# Designing a minibinder against a LysR family regulator

The target is a LysR family transcriptional regulator from Sphingobium fluviale.

Target sequence: MINAGRKRISRVNVRTFDIGKFDLNLLRALHMLLRERNVTRAANELHVTQQAMSGSLKRLRQHFDDPLFIRVGQHLEPTPMVLIFIES

Starting binder sequence: QSDLELYKAIIRLIFNPVYVKIMDSGNEELAKIAEKEFEKKMAEADSEEDLENIYKLLKAYAKANEADDDDDDDDDDDDDDDDDFDDFDDQ

Predicted structure:
């Protein structure tokens, strides 16, 4: 367990994360959600329905045990956990 | 951030729990190999295809680590011989 002196960053929950159930479609969905910050646009980019993209986000949340995004106005904003990894 | 760098960040996010799980299993040699190859492949990656191939490599390391528990994953001789029918339709 990483001590919390200053936002130790390996906080992805090892128990909930199962790479065997984390398929390439979830990887691509997370990528588009981060790029577009919008579920509808991410769905359009991957040529899937909004319902399918929302389902992928739900599964992503289960894998990481984190909301990953919160809705702020008309955009999705990454949670602090996600921000740590996308900010160098 | 460039689109490629965003994708790399996601791959690093996934690598971390895979590495920790291998270490928790006591498979230190596998963890060392995985980390060395991962860092090399990430440094060489310059496309989404490269990154998705790295993702597949991470799944392979996790699968190799899992095989310690039950039996092997039968990549040797047994799986190939007796899968569906004996031969080539396995692959």
């Amino acid at each position: 367990m990483i001590n919390a002196g200053r936002k130790r960053i390996s906080r992805v929950n090892v128990r909930t994360f199962d790479i065997g159930k984390f398929d390439l479609n979830l990887l691509r969905a997370l990528h588009m959600l981060l790029r577009e910050r919008n579920v509808t646009r991410a769905a359009n980019e991957l040529h899937v329905t909004q319902q399918a993209m929302s389902g992928s986000l739900k599964r992503l949340r289960q894998h990481f045990d984190d909301p990953l995004f919160i809705r702020v106005g008309q955009h999705l904003e990454p949670t602090p956990m996600v921000l740590i990894f996308i900010e160098s | 951030q460039s689109d490629l760098e965003l994708y790399k960040a996601i791959i690093r996010l996934i690598f971390n729990p895979v590495y920790v799980k291998i270490m928790d299993s006591g498979n230190e040699e596998l963890a060392k190999i995985a980390e060395k190859e991962f860092e090399k492949k990430m440094a060489e990656a310059d496309s989404e295809e490269d990154l998705e191939n790295i993702y597949k490599l991470l799944k392979a390391y996790a699968k190799a680590n899992e095989a310690d528990d039950d039996d092997d994953d039968d990549d040797d001789d047994d799986d190939d011989d007796d899968d569906d029918f004996d031969d080539f339709d396995d692959q």

All structures and outcomes described here come from computation, and none was measured in an experiment.

## Step 1: p.Asp3Trp + p.Glu52Trp

In binder helix 1, Asp3 hydrogen-bonds to target His31 and forms a salt bridge with Arg35. In helix 3, Glu52 lies against target Leu24 and pairs with Arg28. What happens when both become tryptophan?

Result: The pair is predicted to be strongly damaging, so the starting design remains the running best. The tryptophans rest against target His31 and Leu24, respectively, but the hydrogen bond and salt bridges vanish. Bulk probably cannot replace charge pairing, although neither change is tested alone.

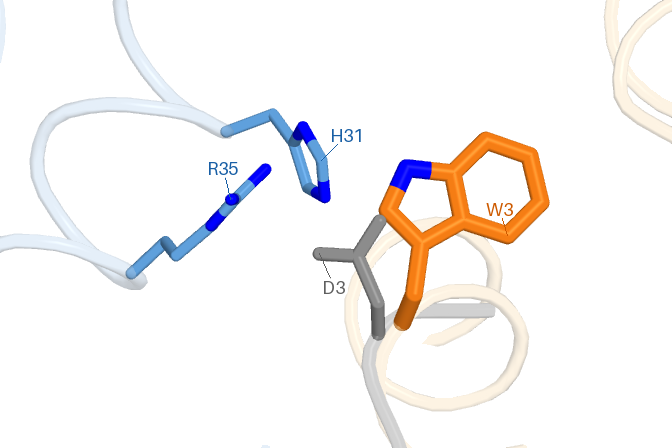
Binder p.Asp3Trp, with the old side chain in gray, the new one in orange, and target His31 and Arg35 in blue. Only one of the repeated predictions is pictured each time, with dashes for its possible hydrogen bonds; the description keeps to bonds found in a majority of the models.

## Step 2: p.Ala9Met + p.Glu52His

Binder Ala9, in helix 1, touches target Ile86, while binder Glu52 meets target Leu24 and Arg28. How do methionine and histidine fare in their places?

Result: The calculation disfavors the pair, and it is dropped. The binder shifts, and its Met9 reaches target Leu34 and Phe85 as well as Ile86. Binder His52 keeps target Leu24 but forms no salt bridge. That loss, shared with step 1, is a plausible cause, though methionine may contribute.

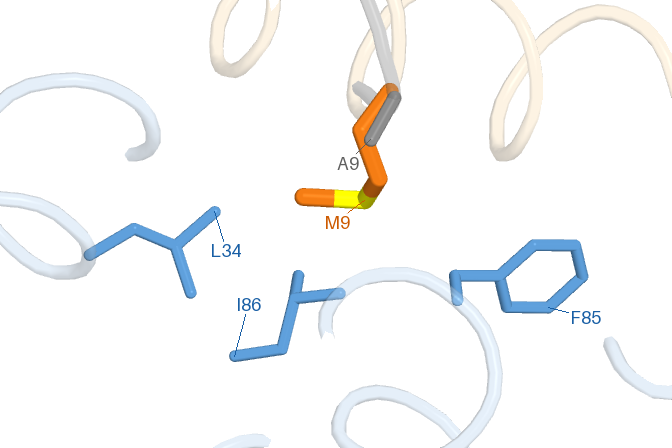
Binder p.Ala9Met with target Leu34, Phe85 and Ile86.

## Step 3: p.Glu48Leu

Binder Glu48, in helix 3, only grazes target His31. Does exchanging its charge for a hydrophobic side chain matter?

Result: The change is predicted to be tolerated, without gain, and is not kept. Leucine stays equally peripheral, which probably explains the indifference. Elsewhere, binder Gln1 gains a hydrogen bond to the backbone of target Ile86.

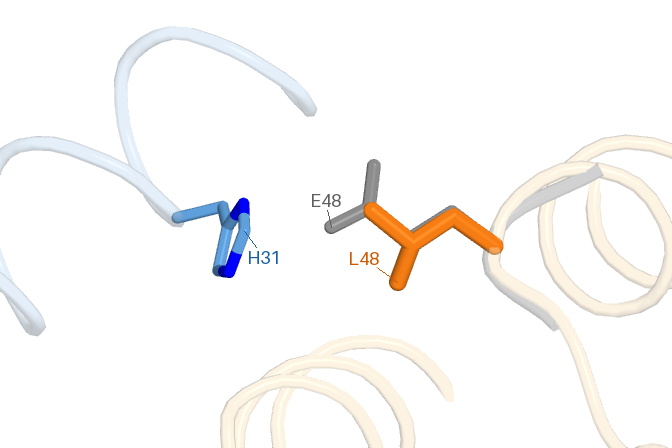
Binder p.Glu48Leu with target His31.

## Step 4: p.Tyr7Asp

The ring of binder Tyr7, in helix 1, lies against target Leu27 and His31. What does a short, acidic residue do here?

Result: Aspartate is neither favored nor disfavored, so tyrosine stays. Asp7 touches and hydrogen-bonds to target His31 but leaves Leu27. Binder Ile11 also loses target Leu27, and binder Glu52 loses target Leu24. The polar bond may offset the lost packing.

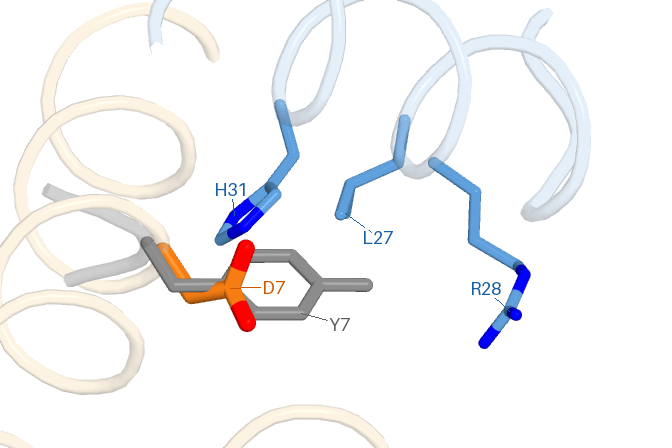
Binder p.Tyr7Asp with target Leu27, Arg28 and His31.

## Step 5: p.Lys21Tyr

Binder Lys21, in helix 1, makes marginal contact with target Val14 and Phe17. How does an aromatic replacement compare?

Result: Tyrosine is predicted to be tolerated but is not adopted. The binder repositions, and the ring finds no lasting partner on the target, suggesting that this position contributes little.

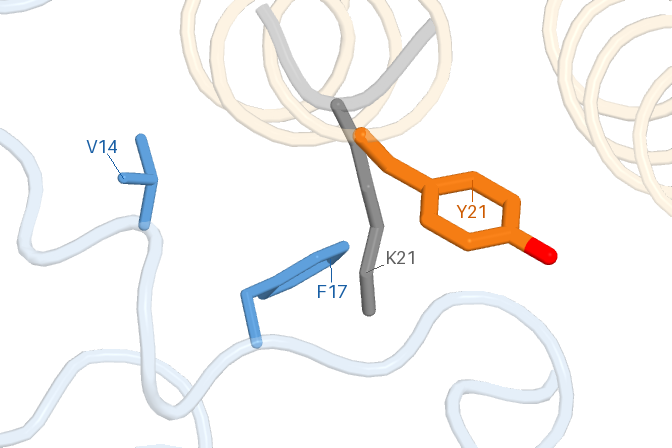
Binder p.Lys21Tyr with target Val14 and Phe17.

## Step 6: p.Tyr7Asn + p.Asn16Gln

Binder Tyr7 contacts target Leu27 and His31, while binder Asn16, further along helix 1, brushes target Ser10. What follows from shortening the first and lengthening the second?

Result: The calculation is neutral on the pair, and the running best stands. Asn7 touches and hydrogen-bonds to target His31 but gives up Leu27, while Gln16 reaches target Ile9 and Phe85. Gains and losses may balance.

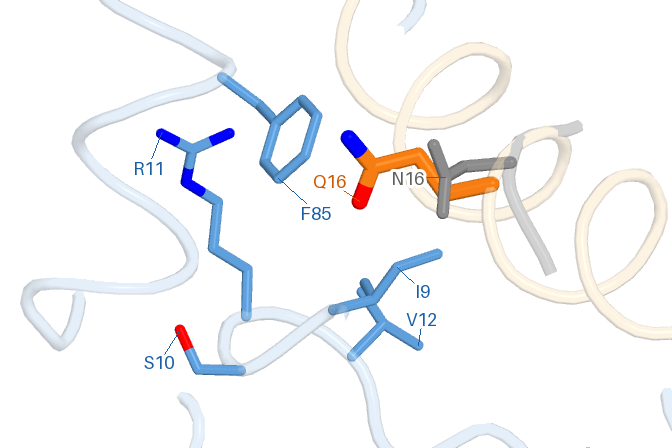
Binder p.Asn16Gln with target Ile9, Ser10, Arg11, Val12 and Phe85.

## Step 7: p.Tyr7Phe

Binder Tyr7 still sits against target Leu27 and His31. What is the effect of removing just its hydroxyl group?

Result: The change is predicted to be advantageous and enters the running best. Phe7 keeps the same partners, but the binder settles differently, bringing its Leu13 against target Met81. The local contacts do not explain the gain, which may come from this repositioning.

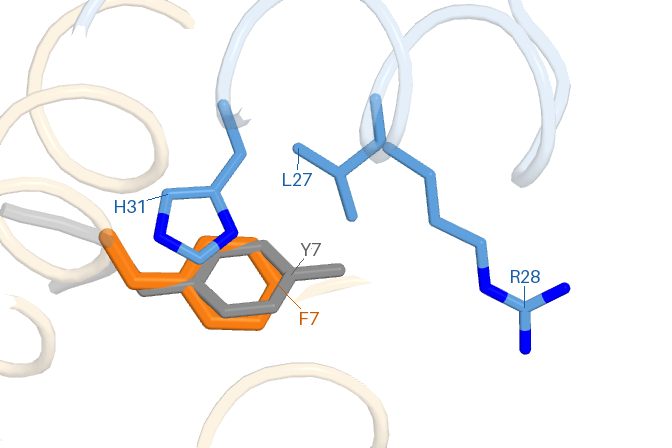
Binder p.Tyr7Phe with target Leu27, Arg28 and His31.

## Step 8: p.Leu13Met

Binder Leu13, in helix 1, now nestles among target Phe64, Met81 and Phe85. How does unbranched methionine fare there?

Result: Methionine is favored by the calculation and carried forward. It retains those partners and adds target Val82, perhaps because a flexible chain fits this hydrophobic patch more closely. The binder also moves: its Ala9 meets target Phe85, its Val20 meets target Ser10, and its Asn16 hydrogen-bonds to the backbone of target Arg11.

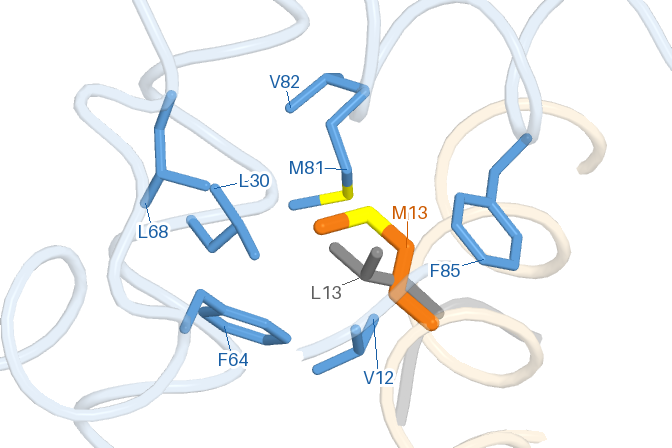
Binder p.Leu13Met with target residues including Phe64, Met81, Val82 and Phe85.

## Step 9: p.Val20Leu

Binder Val20, in helix 1, touches the target loop residues Ser10 and Val14. What does a longer aliphatic side chain do?

Result: Leucine is predicted to be tolerated, with no benefit, so valine stays. The binder shifts, Leu20 holds only target Val14, and binder Asn16 loses its bond to target Arg11. The lost contacts appear dispensable.

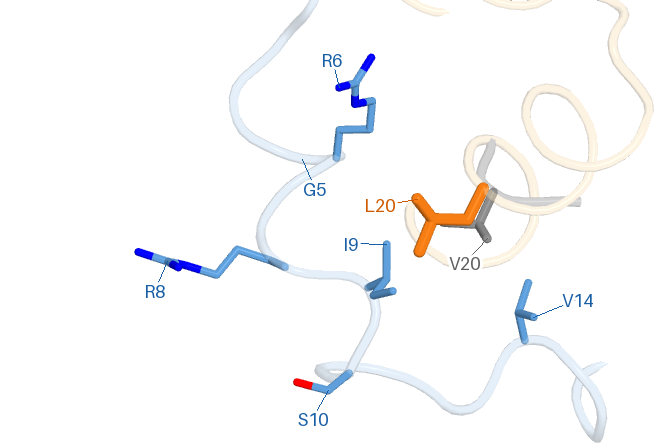
Binder p.Val20Leu with target residues including Ile9, Ser10 and Val14.

## Step 10: p.Gln1Leu

Gln1, in the loop at the binder's N-terminus, skims target Ile86 and Glu87. Does leucine alter the prediction?

Result: The calculation finds little difference, and the change is set aside. Leu1 rests against target Ile86, but contact from a presumably mobile chain end may be worth little.

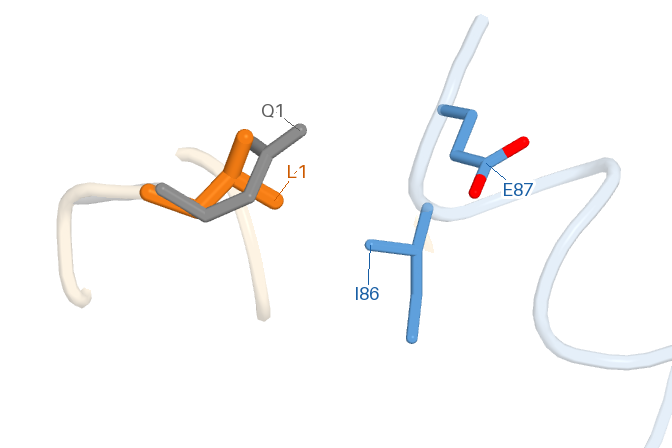
Binder p.Gln1Leu with target Ile86 and Glu87.

## Step 11: p.Ile10Ala + p.Tyr55Phe

Binder Ile10, in helix 1, contacts target Leu27, Leu30, His31 and Leu34. Binder Tyr55, in helix 3, covers target Ile19, Phe22, Asp23, Leu24 and Leu27 and hydrogen-bonds to the Phe22 backbone. What happens when both are trimmed?

Result: Together the changes are predicted to be advantageous, and both join the running best. Ala10 touches only target Leu30, which binder Met13 now also reaches. Phe55 loses the hydrogen bond and target Ile19 but keeps its other neighbors. Binder Ile14, Asn16 and Val20 lose their links to target Ile19, Arg11 and Ser10, respectively.

Contacts alone do not explain the gain. A smaller residue 10 may let helix 1 sit more comfortably, but neither change can be credited separately.

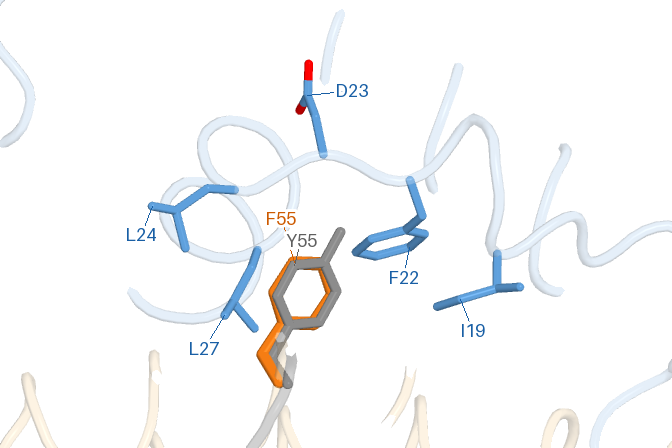
Binder p.Tyr55Phe with target Ile19, Phe22, Asp23, Leu24 and Leu27.

## Step 12: p.Phe7Trp

Binder Phe7 leans on target Leu27 and His31. How does a larger ring system compare?

Result: Tryptophan is predicted to be tolerated but does not displace phenylalanine. It keeps both partners, reaches target Arg28 and hydrogen-bonds to His31, while binder Asp3 loses its packing against target Arg35. These effects may cancel.

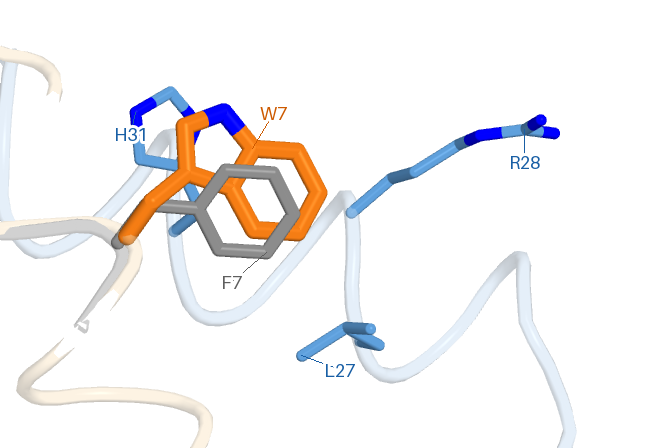
Binder p.Phe7Trp with target Leu27, Arg28 and His31.

## Step 13: p.Gln1Ser + p.Ala10Tyr

In the running best, binder Gln1 touches target Ile86 and hydrogen-bonds to its backbone, while binder Ala10 meets target Leu30. What if the first shrinks and the second grows?

Result: The pair is strongly disfavored by the calculation and discarded. Ser1 has no stable target contact, and Tyr10 presses against target Leu30, His31 and Leu34. The binder shifts, its Leu6 losing target Leu34 and Arg35 as its Ile14 and Phe55 gain target Ile19. Crowding at position 10 would fit step 11, although serine may share responsibility.

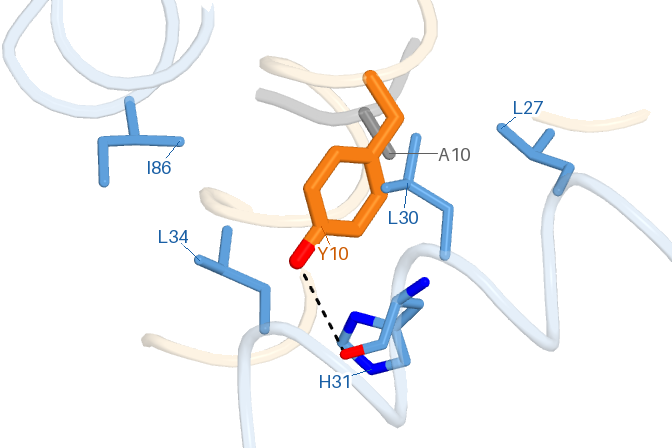
Binder p.Ala10Tyr with target Leu27, Leu30, His31, Leu34 and Ile86.

## Step 14: p.Phe55His

Binder Phe55 lies across target Phe22, Asp23, Leu24 and Leu27. What does a smaller, polar ring do?

Result: Histidine is neither favored nor disfavored, and phenylalanine stays. His55 trades packing against target Phe22 for a hydrogen bond to its backbone and keeps the other partners. Binder Lys59 loses its own bond to that backbone, so one bond may simply replace another. Binder Leu6 also loses target Ile86.

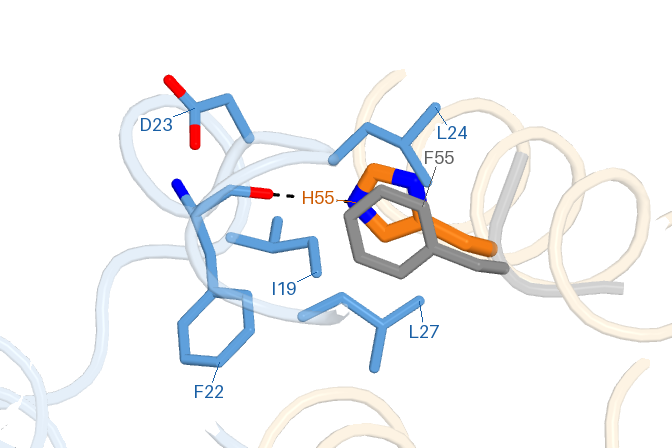
Binder p.Phe55His with target Ile19, Phe22, Asp23, Leu24 and Leu27.

## Step 15: p.Ala9Val

Binder Ala9 now touches target Phe85 and Ile86. How does a branched side chain fare?

Result: Valine is predicted to be tolerated, leaving the running best unchanged. It adds target Leu34, but binder Leu6 and Arg12 lose their packing against target Ile86 and Phe85, respectively. The extra bulk seems only to redistribute contact.

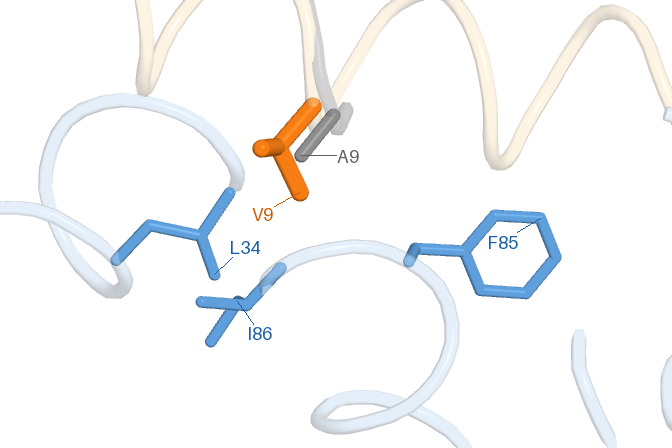
Binder p.Ala9Val with target Leu34, Phe85 and Ile86.

## Step 16: p.Glu35Trp + p.Phe55Lys

Binder Glu35, in helix 2, has no persistent target partner, while binder Phe55 covers target Phe22, Asp23, Leu24 and Leu27. What happens with tryptophan and lysine in their places?

Result: The combination is predicted to be damaging and is not kept. Trp35 reaches target Ile9, and Lys55 retains the ring's partners while hydrogen-bonding to the target Phe22 backbone. Binder Ile14, Asn16 and Tyr19 gain contacts, but binder Leu6, Ala9 and Arg12 lose packing at target Phe85 or Ile86. Those losses, or a charge beside the target leucines, could be responsible, but the changes are not tested separately.

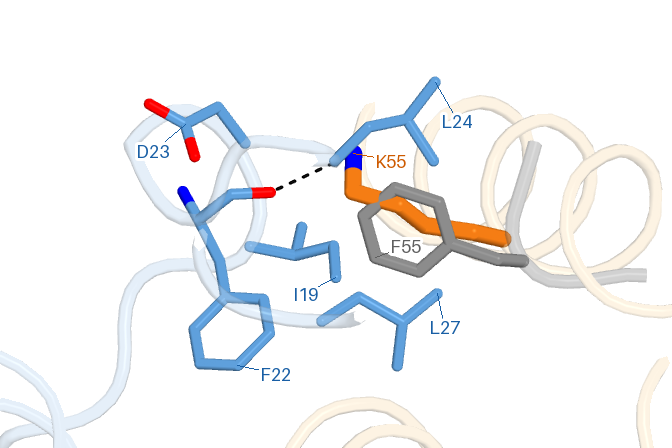
Binder p.Phe55Lys with target Ile19, Phe22, Asp23, Leu24 and Leu27.

## Step 17: p.Ala9Gly

Binder Ala9 rests against target Phe85 and Ile86. What follows from removing its methyl group?

Result: Glycine is predicted to be tolerated, without advantage, so alanine stays. Gly9 makes only faint contact with these target residues, suggesting that the methyl group contributes little.

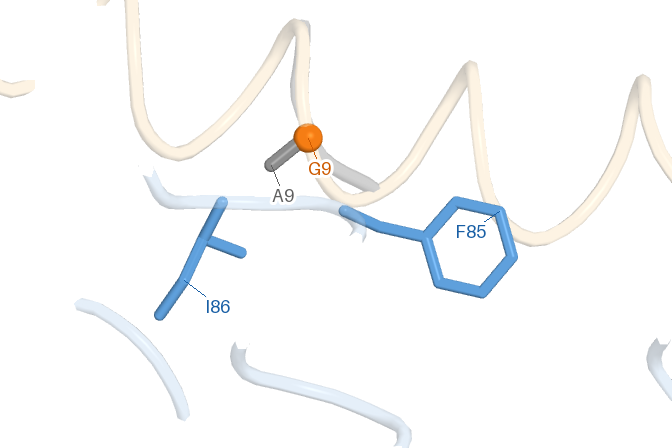
Binder p.Ala9Gly with target Phe85 and Ile86.

## The final design: p.Tyr7Phe + p.Ile10Ala + p.Leu13Met + p.Tyr55Phe

The overall best is the design from step 11. The calculation strongly favors it over the start, and its interface is predicted with confidence.

Final binder sequence: QSDLELFKAAIRMIFNPVYVKIMDSGNEELAKIAEKEFEKKMAEADSEEDLENIFKLLKAYAKANEADDDDDDDDDDDDDDDDDFDDFDDQ

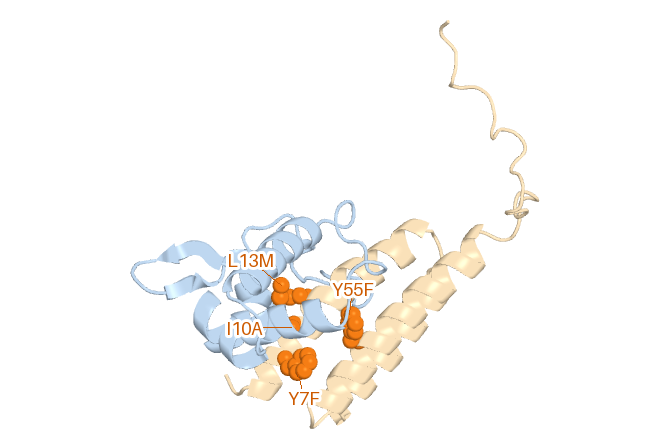
The final complex, with the target in pale blue, the binder in pale orange and side chains that differ from the start as orange spheres.

## What this target wants from a binder

The predictions favor a largely hydrophobic face on binder helices 1 and 3. Methionine suits position 13, among target Leu30, Phe64, Val82 and Phe85. Phenylalanine suits position 7, against target Leu27 and His31, with tryptophan comparable. A small residue at 10, facing target Leu30, is favored together with phenylalanine at 55, beside target Phe22, Leu24 and Leu27, where histidine also serves. Binder Leu6, Ile11, Ile14, Pro17 and Val18 add to this face but are never varied.

The predictions also favor keeping binder Asp3 and Glu52 as acidic partners for target Arg35 and Arg28. They caution against removing those charges, placing a bulky ring at 10 or putting lysine at 55, although each warning rests on paired changes. The single changes tried at binder positions 1, 9, 20, 21 and 48 make little difference, and added contact alone does not reliably improve the prediction.